The target is a bacterial HTH marR-type domain-containing protein.

Target sequence: MESLHYLLMKAHTMLNRQIITRAQEVGLSPGQPKVLEYLLLHGENNQKAIADFCEIEPATVGNILLRMEQAGLITRSNREGNRRSLYVTLTPLGWEAALGIERIFQAQEQLASADMTGEEVEQLRVLLDKFCRSALREAGDQV

Starting minibinder sequence: GYSDEEVLEIAKEYVYEGIDEFIDNMKKELKKKGLDGEDMKEYLKELKEFMEKNFDEMFNKNLDEFRDRWRKRLQ

Modelled complex:
Amino acid sequence: MESLHYLLMKAHTMLNRQIITRAQEVGLSPGQPKVLEYLLLHGENNQKAIADFCEIEPATVGNILLRMEQAGLITRSNREGNRRSLYVTLTPLGWEAALGIERIFQAQEQLASADMTGEEVEQLRVLLDKFCRSALREAGDQV
Amino acid sequence: GYSDEEVLEIAKEYVYEGIDEFIDNMKKELKKKGLDGEDMKEYLKELKEFMEKNFDEMFNKNLDEFRDRWRKRLQ
Repeated sequence: MESLHYLLMKAHTMLNRQIITRAQEVGLSPGQPKVLEYLLLHGENNQKAIADFCEIEPATVGNILLRMEQAGLITRSNREGNRRSLYVTLTPLGWEAALGIERIFQAQEQLASADMTGEEVEQLRVLLDKFCRSALREAGDQV
Repeated sequence: GYSDEEVLEIAKEYVYEGIDEFIDNMKKELKKKGLDGEDMKEYLKELKEFMEKNFDEMFNKNLDEFRDRWRKRLQ
């Protein structure tokens, strides 16, 4: 019986490999798919909020956003009344890419869960959420 | 060919169809889990409206880019 930490690593690695492969076929590089999904589902936000939600290190998110801006997927601009925060917004091309990556996410998740019932998928989601909440508390306690 | 208005409408329909597909896929997944009650219907309606509103705002601010890019695609 494999340990829990091994199964989590394996599940993430296998799913993520397929997502990266499919994203590359549509011209996206690592990190860009989850930023596109965030902006599609949650709307525009500043760089820190995006990094925090996507679990991207601050040093890395700047480079990801720069490359996305250079590729025409996003724009960055100040909001009226807030000159210290740049907000990240999807462009027309970014909207098309975000909808495309959602199709990829949905397809890869369906393939990965093909042997599971809908009830099992929902239970897995609930248990993974509990796991992440516990892991977050331990990280906070170690600060 | 297509007029500017026709090109923009084609581009807008393409994105709206993508939003509809996304919402429909969520409906199918929720139905498989038995989560197709009135609360979930209202949630999906609100999500769709949120996505459409955000797209409309971006679309209306970028009409020239939509027209130029989609005119090339339709040729």

All structures and outcomes here are computed predictions rather than measurements, so real binding may differ.

## Mutant 1: Met51→Leu

Met51, in the binder's second helix, rests against target Leu40. Swapping it for leucine leaves predicted binding about the same, so the starting design stays. Leucine keeps the Leu40 contact, which suggests that either medium-sized hydrophobic side chain can do this job.

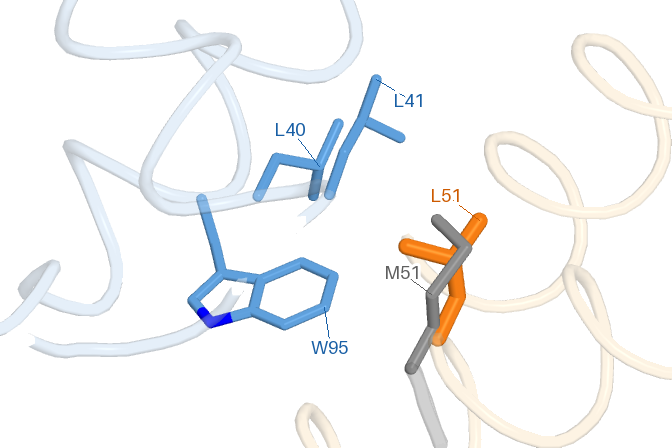
Met51→Leu, with the old side chain in gray, the new one in orange, and target Leu40, Leu41 and Trp95 in blue. Only one of the repeated predictions is pictured each time, with dashes for its possible hydrogen bonds; a bond that most other predictions lack is treated as absent in the text.

## Mutant 2: Ile19→Tyr

In the binder's first helix, Ile19 lies against target Trp95. Tyrosine here is predicted to weaken binding greatly and is dropped. The binder can no longer be placed reliably, so there are no new contacts to interpret. Possibly the long, polar-tipped ring does not fit where the compact isoleucine does.

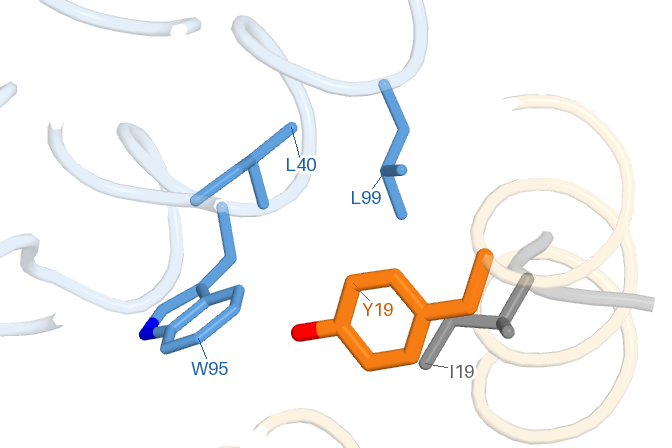
Ile19→Tyr, shown with target Leu40, Trp95 and Leu99.

## Mutant 3: Lys33→Asn

Lys33, late in the binder's first helix, touches target Gly118 and forms a salt bridge with Glu122, but it also sits near the target's positively charged Arg125. The asparagine mutant is predicted to bind more tightly and becomes the best design so far.

Asn33 contacts target Gly118 and Val121. Both the salt bridge and the like-charge pairing are gone, so removing the repulsion may be worth more than keeping the attraction.

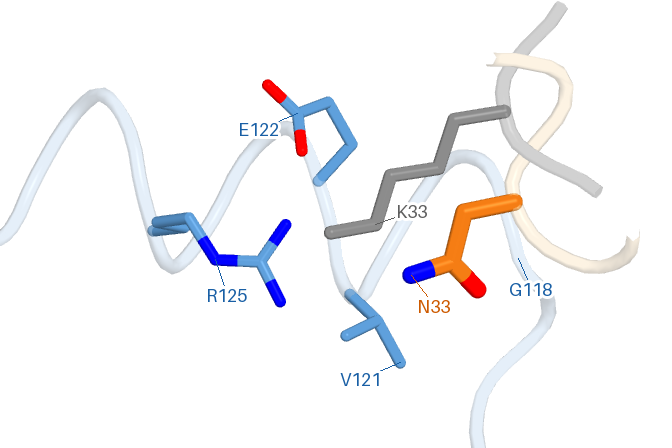
Lys33→Asn, with target Gly118, Val121, Glu122 and Arg125.

## Mutant 4: Asn62→His

Asn62 sits in the loop between the binder's second and third helices, against target Pro92. Histidine is about equal by the score and is not adopted. It only grazes Pro92, suggesting that close contact from this position is not essential.

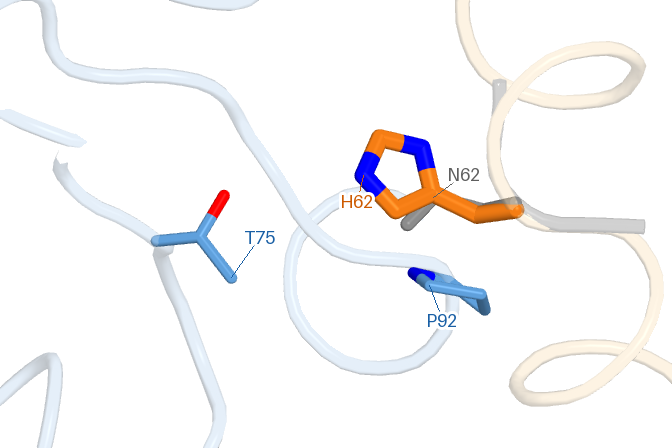
Asn62→His, with target Thr75 and Pro92.

## Mutant 5: Tyr14→Glu

Tyr14, on the binder's first helix, leans against target Glu96. Glutamate in its place is predicted to diminish binding, so tyrosine stays. The new side chain makes no consistent contact with the target. It gives up the ring's broad surface, and its negative charge probably keeps it away from Glu96.

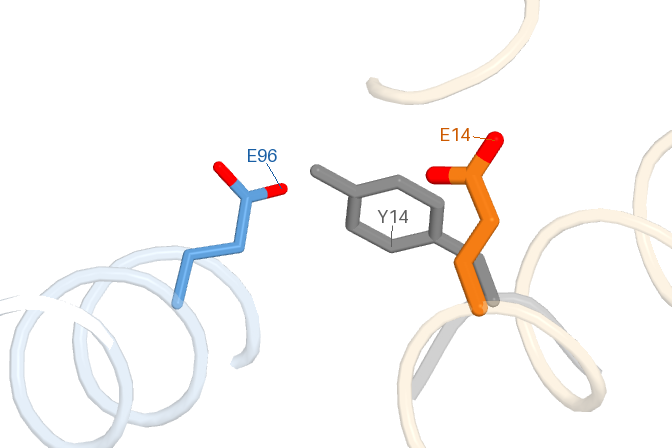
Tyr14→Glu, with target Glu96.

## Mutant 6: Asn33→Leu

This substitution replaces the binder's recently acquired Asn33, which touches target Gly118 and Val121. Predicted binding is essentially unchanged, and asparagine remains. Leucine keeps both contacts and also reaches target Glu122. Since a polar and a hydrophobic residue fare alike, the earlier gain plausibly comes from removing lysine rather than from anything special about asparagine.

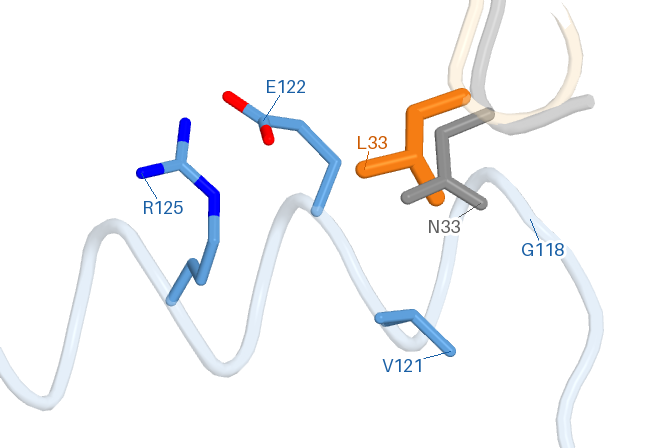
Asn33→Leu, alongside target Gly118, Val121, Glu122 and Arg125.

## Mutant 7: Glu65→Met

Glu65, in the binder's third helix, lies against target Pro92. The methionine mutant is far inferior by the score and is set aside. It yields no dependable binding arrangement, and the original contact does not explain why, since methionine could also sit against proline. Glutamate may help stabilize the start of this helix, but that is a guess.

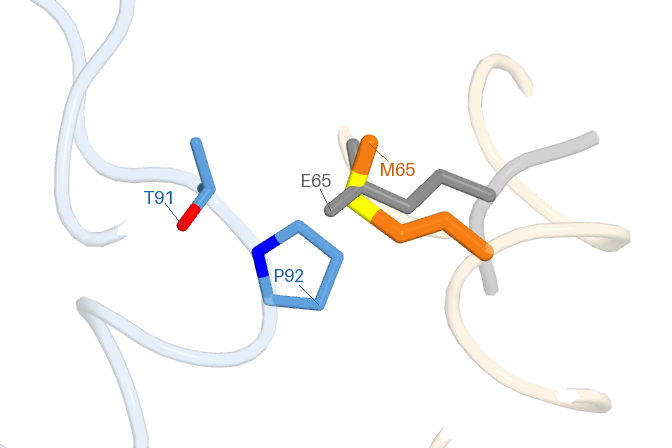
Glu65→Met, with target Thr91 and Pro92.

## Mutant 8: Asn62→Ile

The binder's loop residue Asn62, next to target Pro92, now becomes isoleucine. This is predicted to weaken binding sharply, so asparagine is retained. The binder's position on the target becomes uncertain. Because histidine is tolerated with little Pro92 contact, the trouble may lie in the loop itself: asparagine and histidine are polar and can adopt backbone shapes that are difficult for a β-branched isoleucine.

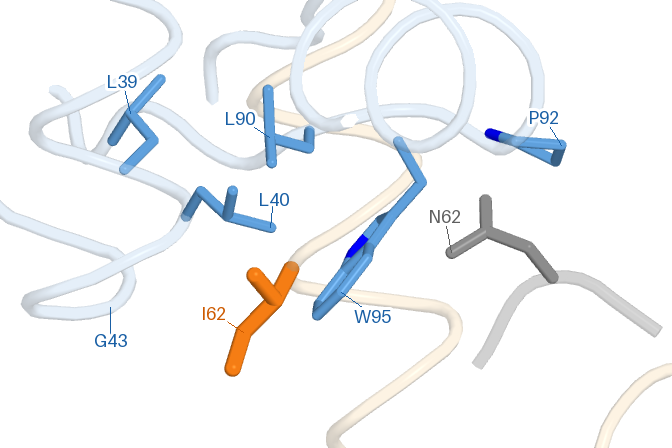
Asn62→Ile, overlaid on the earlier design's pose, with target residues including Leu40, Pro92 and Trp95.

## Mutant 9: Gly18→Tyr

Gly18, in the binder's first helix, makes only glancing contact with target Leu99. With tyrosine there, the design is predicted to bind much more weakly and is not kept. No trustworthy complex emerges. A likely reading is that glycine lets this helix approach the target closely, leaving no room for a large ring.

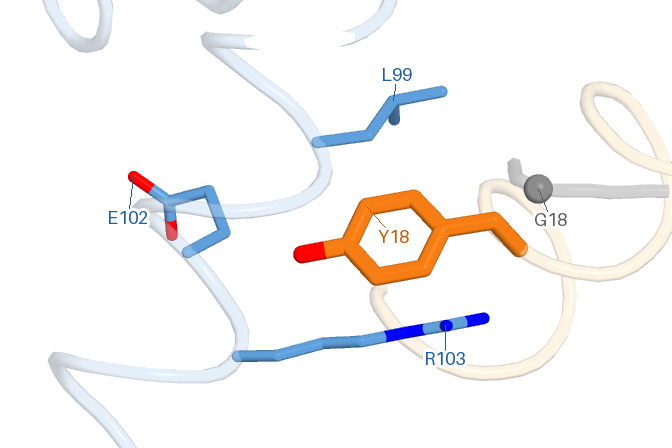
Gly18→Tyr, shown with target Leu99, Glu102 and Arg103.

## Mutant 10: Asn25→Leu

Asn25, also in the binder's first helix, sits against target Gln106 and hydrogen-bonds to it. Leucine is inferior by the score, so asparagine stays. Leu25 touches target Arg103 instead of Gln106. Its side chain cannot form hydrogen bonds, and the new contact apparently does not make up for the lost pairing.

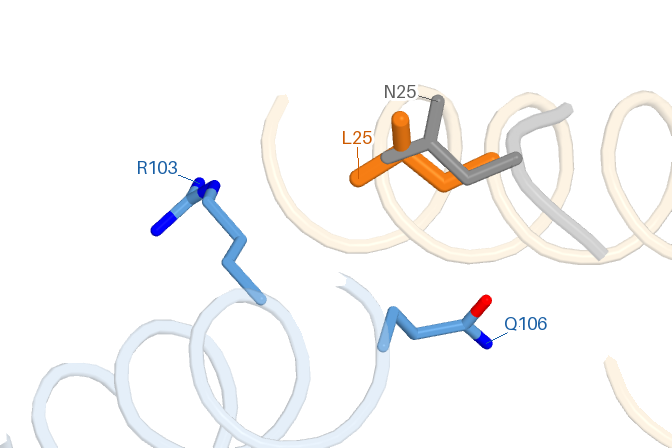
Asn25→Leu, with target Arg103 and Gln106.

## Mutant 11: Asn54→Glu

Asn54, on the binder's second helix, just brushes target Gly43 and Trp95. Glutamate is predicted to diminish binding severely and is discarded. The modelled complex is too uncertain to give contacts. One possibility is that the longer, charged side chain ends up partly buried near Trp95 with no partner to offset its charge.

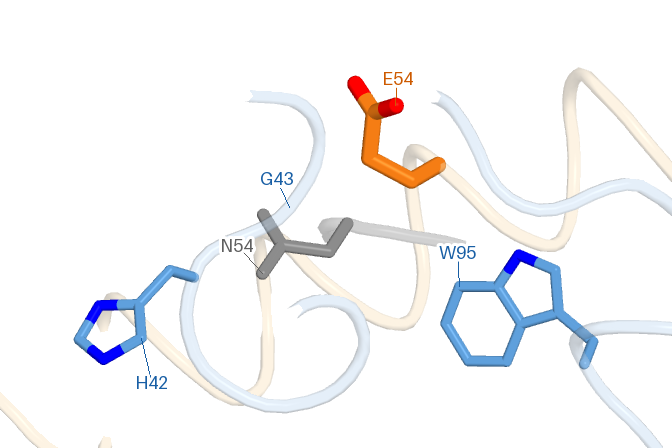
Asn54→Glu, with target His42, Gly43 and Trp95.

## Mutant 12: Asn33→Tyr and Met58→Ala

Two binder residues change together. Asn33 touches target Gly118 and Val121, while Met58, in the second helix, contacts target Thr91, Pro92 and Trp95. The pair is predicted to boost binding greatly, making this the best design so far.

Tyr33 covers target Gly118, Val121 and Glu122, whereas Ala58 keeps only Trp95. Elsewhere, binder Val15 gains contact with target Leu99, binder Met51 reaches target Leu41, and binder Glu29 recovers the hydrogen bond to target Gln106's neighbour along the helix, Gln110, that it has in the starting design. Binder Ile19 and Asn62 lose their respective contacts with target Trp95 and Pro92.

The ring may supply more contact surface while the small alanine lets the binder resettle, but this mutant cannot separate the two contributions.

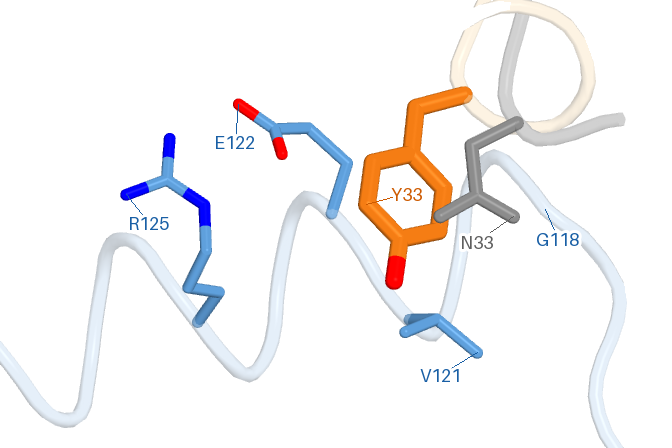
Asn33→Tyr, with target Gly118, Val121, Glu122 and Arg125.

## Mutant 13: Tyr33→Lys

With Ala58 in place, binder Tyr33, which lies over target Gly118, Val121 and Glu122, returns to the original lysine. The result is far inferior by the score, and tyrosine is kept.

Lys33 touches only Gly118 and Val121. Farther away, binder Asn25 loses its close fit against target Gln106, as does binder Arg73 against target Glu96. Tyrosine evidently matters in this background, perhaps by steadying the whole binder's position. Whether Ala58 helps in its own right remains open.

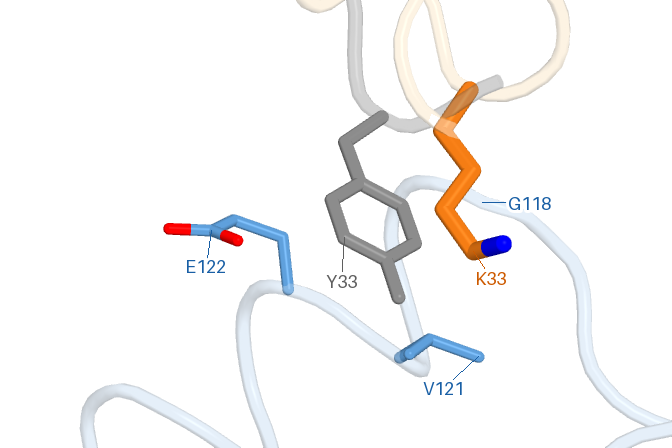
Tyr33→Lys, with target Gly118, Val121 and Glu122.

## Mutant 14: Tyr14→Lys and Ala58→Phe

Binder Tyr14 contacts target Glu96, and binder Ala58 contacts target Trp95. Changing them to lysine and phenylalanine is predicted to weaken binding drastically, and neither is carried forward. The prediction does not settle on a credible complex. Phenylalanine may crowd Trp95, and losing the Tyr14 ring may hurt as it seems to with glutamate, but either substitution or both could be responsible.

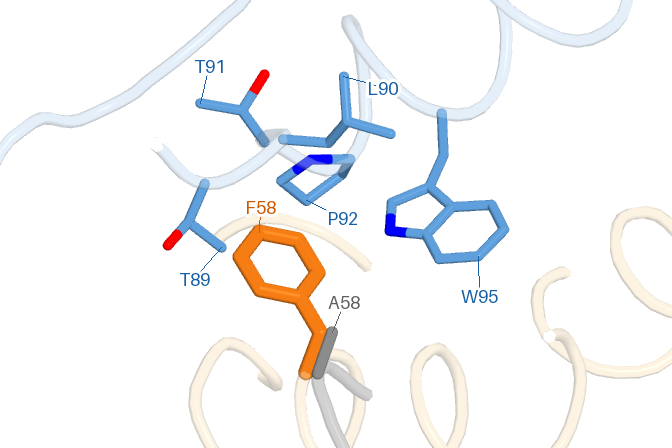
Ala58→Phe, with target residues including Thr91, Pro92 and Trp95.

## Mutant 15: Arg69→Tyr

Arg69, in the binder's third helix, touches target Pro92 and forms a salt bridge with target Glu96. Tyrosine is predicted to strengthen binding and joins Tyr33 and Ala58 in the best design so far.

Tyr69 keeps the Pro92 contact, adds target Leu93 and hydrogen-bonds to Glu96, although binder Trp70 loses contact with Pro92. Tyrosine probably suits this mixed patch because its ring covers the nonpolar residues while its hydroxyl can still partner the carboxylate.

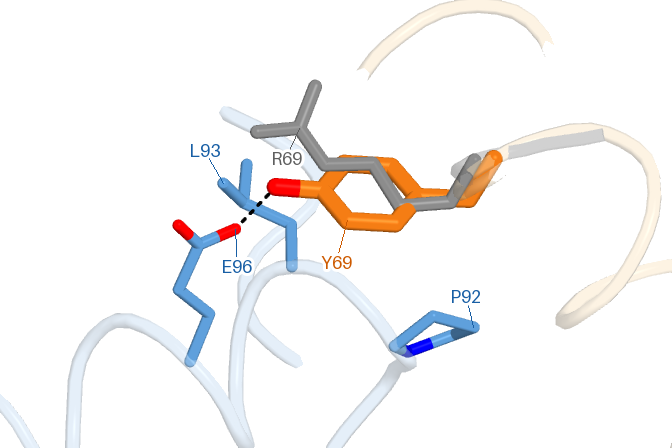
Arg69→Tyr, with target Pro92, Leu93 and Glu96.

## Mutant 16: Lys32→Phe

Lys32, near the end of the binder's first helix, only skims target Gly118 and Glu119. The phenylalanine mutant is predicted to bind more weakly, so lysine stays.

Phe32 settles against target Thr117 and Gly118, but other contacts shift. Binder Ile19 takes over from Val15 against target Trp95 and Leu99, binder Phe22 loses target Gln106, and binder Glu29 comes near the like-charged target Glu109. The local gain seems to come at the cost of a poorer fit along the rest of the helix.

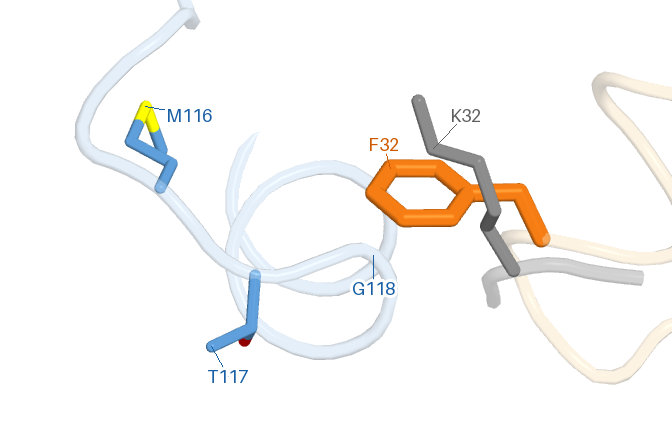
Lys32→Phe, with target Met116, Thr117 and Gly118.

## Mutant 17: Asn25→Ser and Tyr33→Lys

Binder Asn25 rests against target Gln106 and hydrogen-bonds to it, while binder Tyr33 now spans target Gly118, Val121, Glu122 and Arg125. Together, serine and lysine are predicted to diminish binding, and neither is adopted.

Ser25 preserves the hydrogen bond but not the close packing. Lys33 hydrogen-bonds to the backbone of target Ser113 and Met116, touches Thr117, Gly118 and Val121, and makes a backbone-to-backbone hydrogen bond with Gly118. Binder Leu35 and Phe50 gain contacts with target Gly118 and Leu41 respectively, while binder Glu29 loses its bond to target Gln110. Losing the tyrosine is a plausible cause, given mutant 13, though serine's share is unknown.

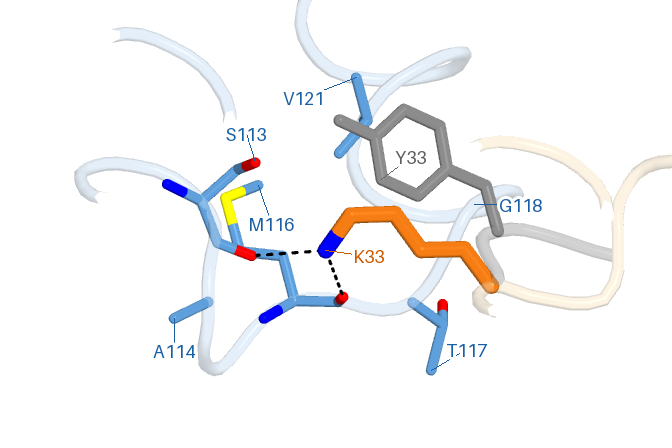
Tyr33→Lys, with the old binder overlaid on the new pose and target residues including Ser113, Met116, Gly118 and Val121.

## The resulting design and what the target favors

The best design overall is mutant 15, which carries Lys33→Tyr, Met58→Ala and Arg69→Tyr relative to the start. It is predicted to bind much more tightly than the starting design, and its interface is modelled with confidence.

Final sequence: GYSDEEVLEIAKEYVYEGIDEFIDNMKKELKKYGLDGEDMKEYLKELKEFMEKNFDEAFNKNLDEFRDYWRKRLQ

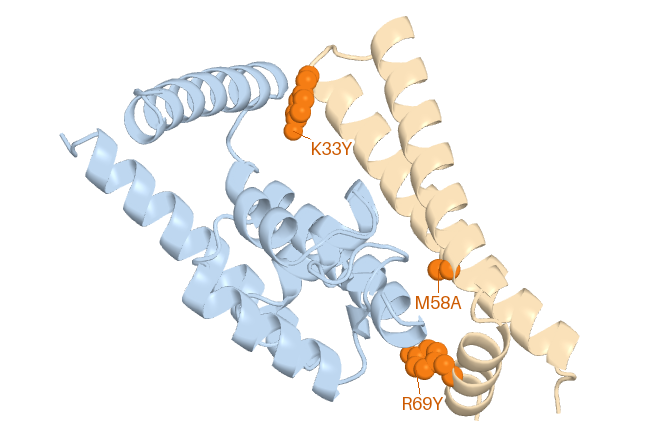
The whole final complex, with the target in pale blue, the binder in pale orange and the side chains that differ from the start as orange spheres.

The predictions favor hydrophobic cover for the target's Leu40, Leu41, Trp95 and Leu99, supplied by binder Val15, Phe22, Met51, Phe55 and Phe66, with Phe50 against target His42. Leucine serves about as well as methionine at position 51, and alanine is enough at 58 alongside Tyr33.

Where the target mixes nonpolar and charged groups, they favor tyrosine: binder Tyr33 across the target patch from Gly118 to Arg125, Tyr69 over target Pro92, Leu93 and Glu96, and Tyr14 beside that same glutamate. Polar partners complete the modelled interface. Binder Asn25 hydrogen-bonds to target Gln106 and is preferred over leucine. Binder Glu21, Glu29 and Arg73 pair with target Arg103, Gln110 and Glu96 respectively, though no mutant tests them directly.

On the binder, the predictions argue against tyrosine at 18 or 19, phenylalanine at 32, glutamate at 14 or 54, lysine at 33, isoleucine at 62 and methionine at 65. Several of those positions hardly touch the target, so light contact does not mean there is room for bulk or charge. Added contacts appear to be favored only when the rest of the interface still fits.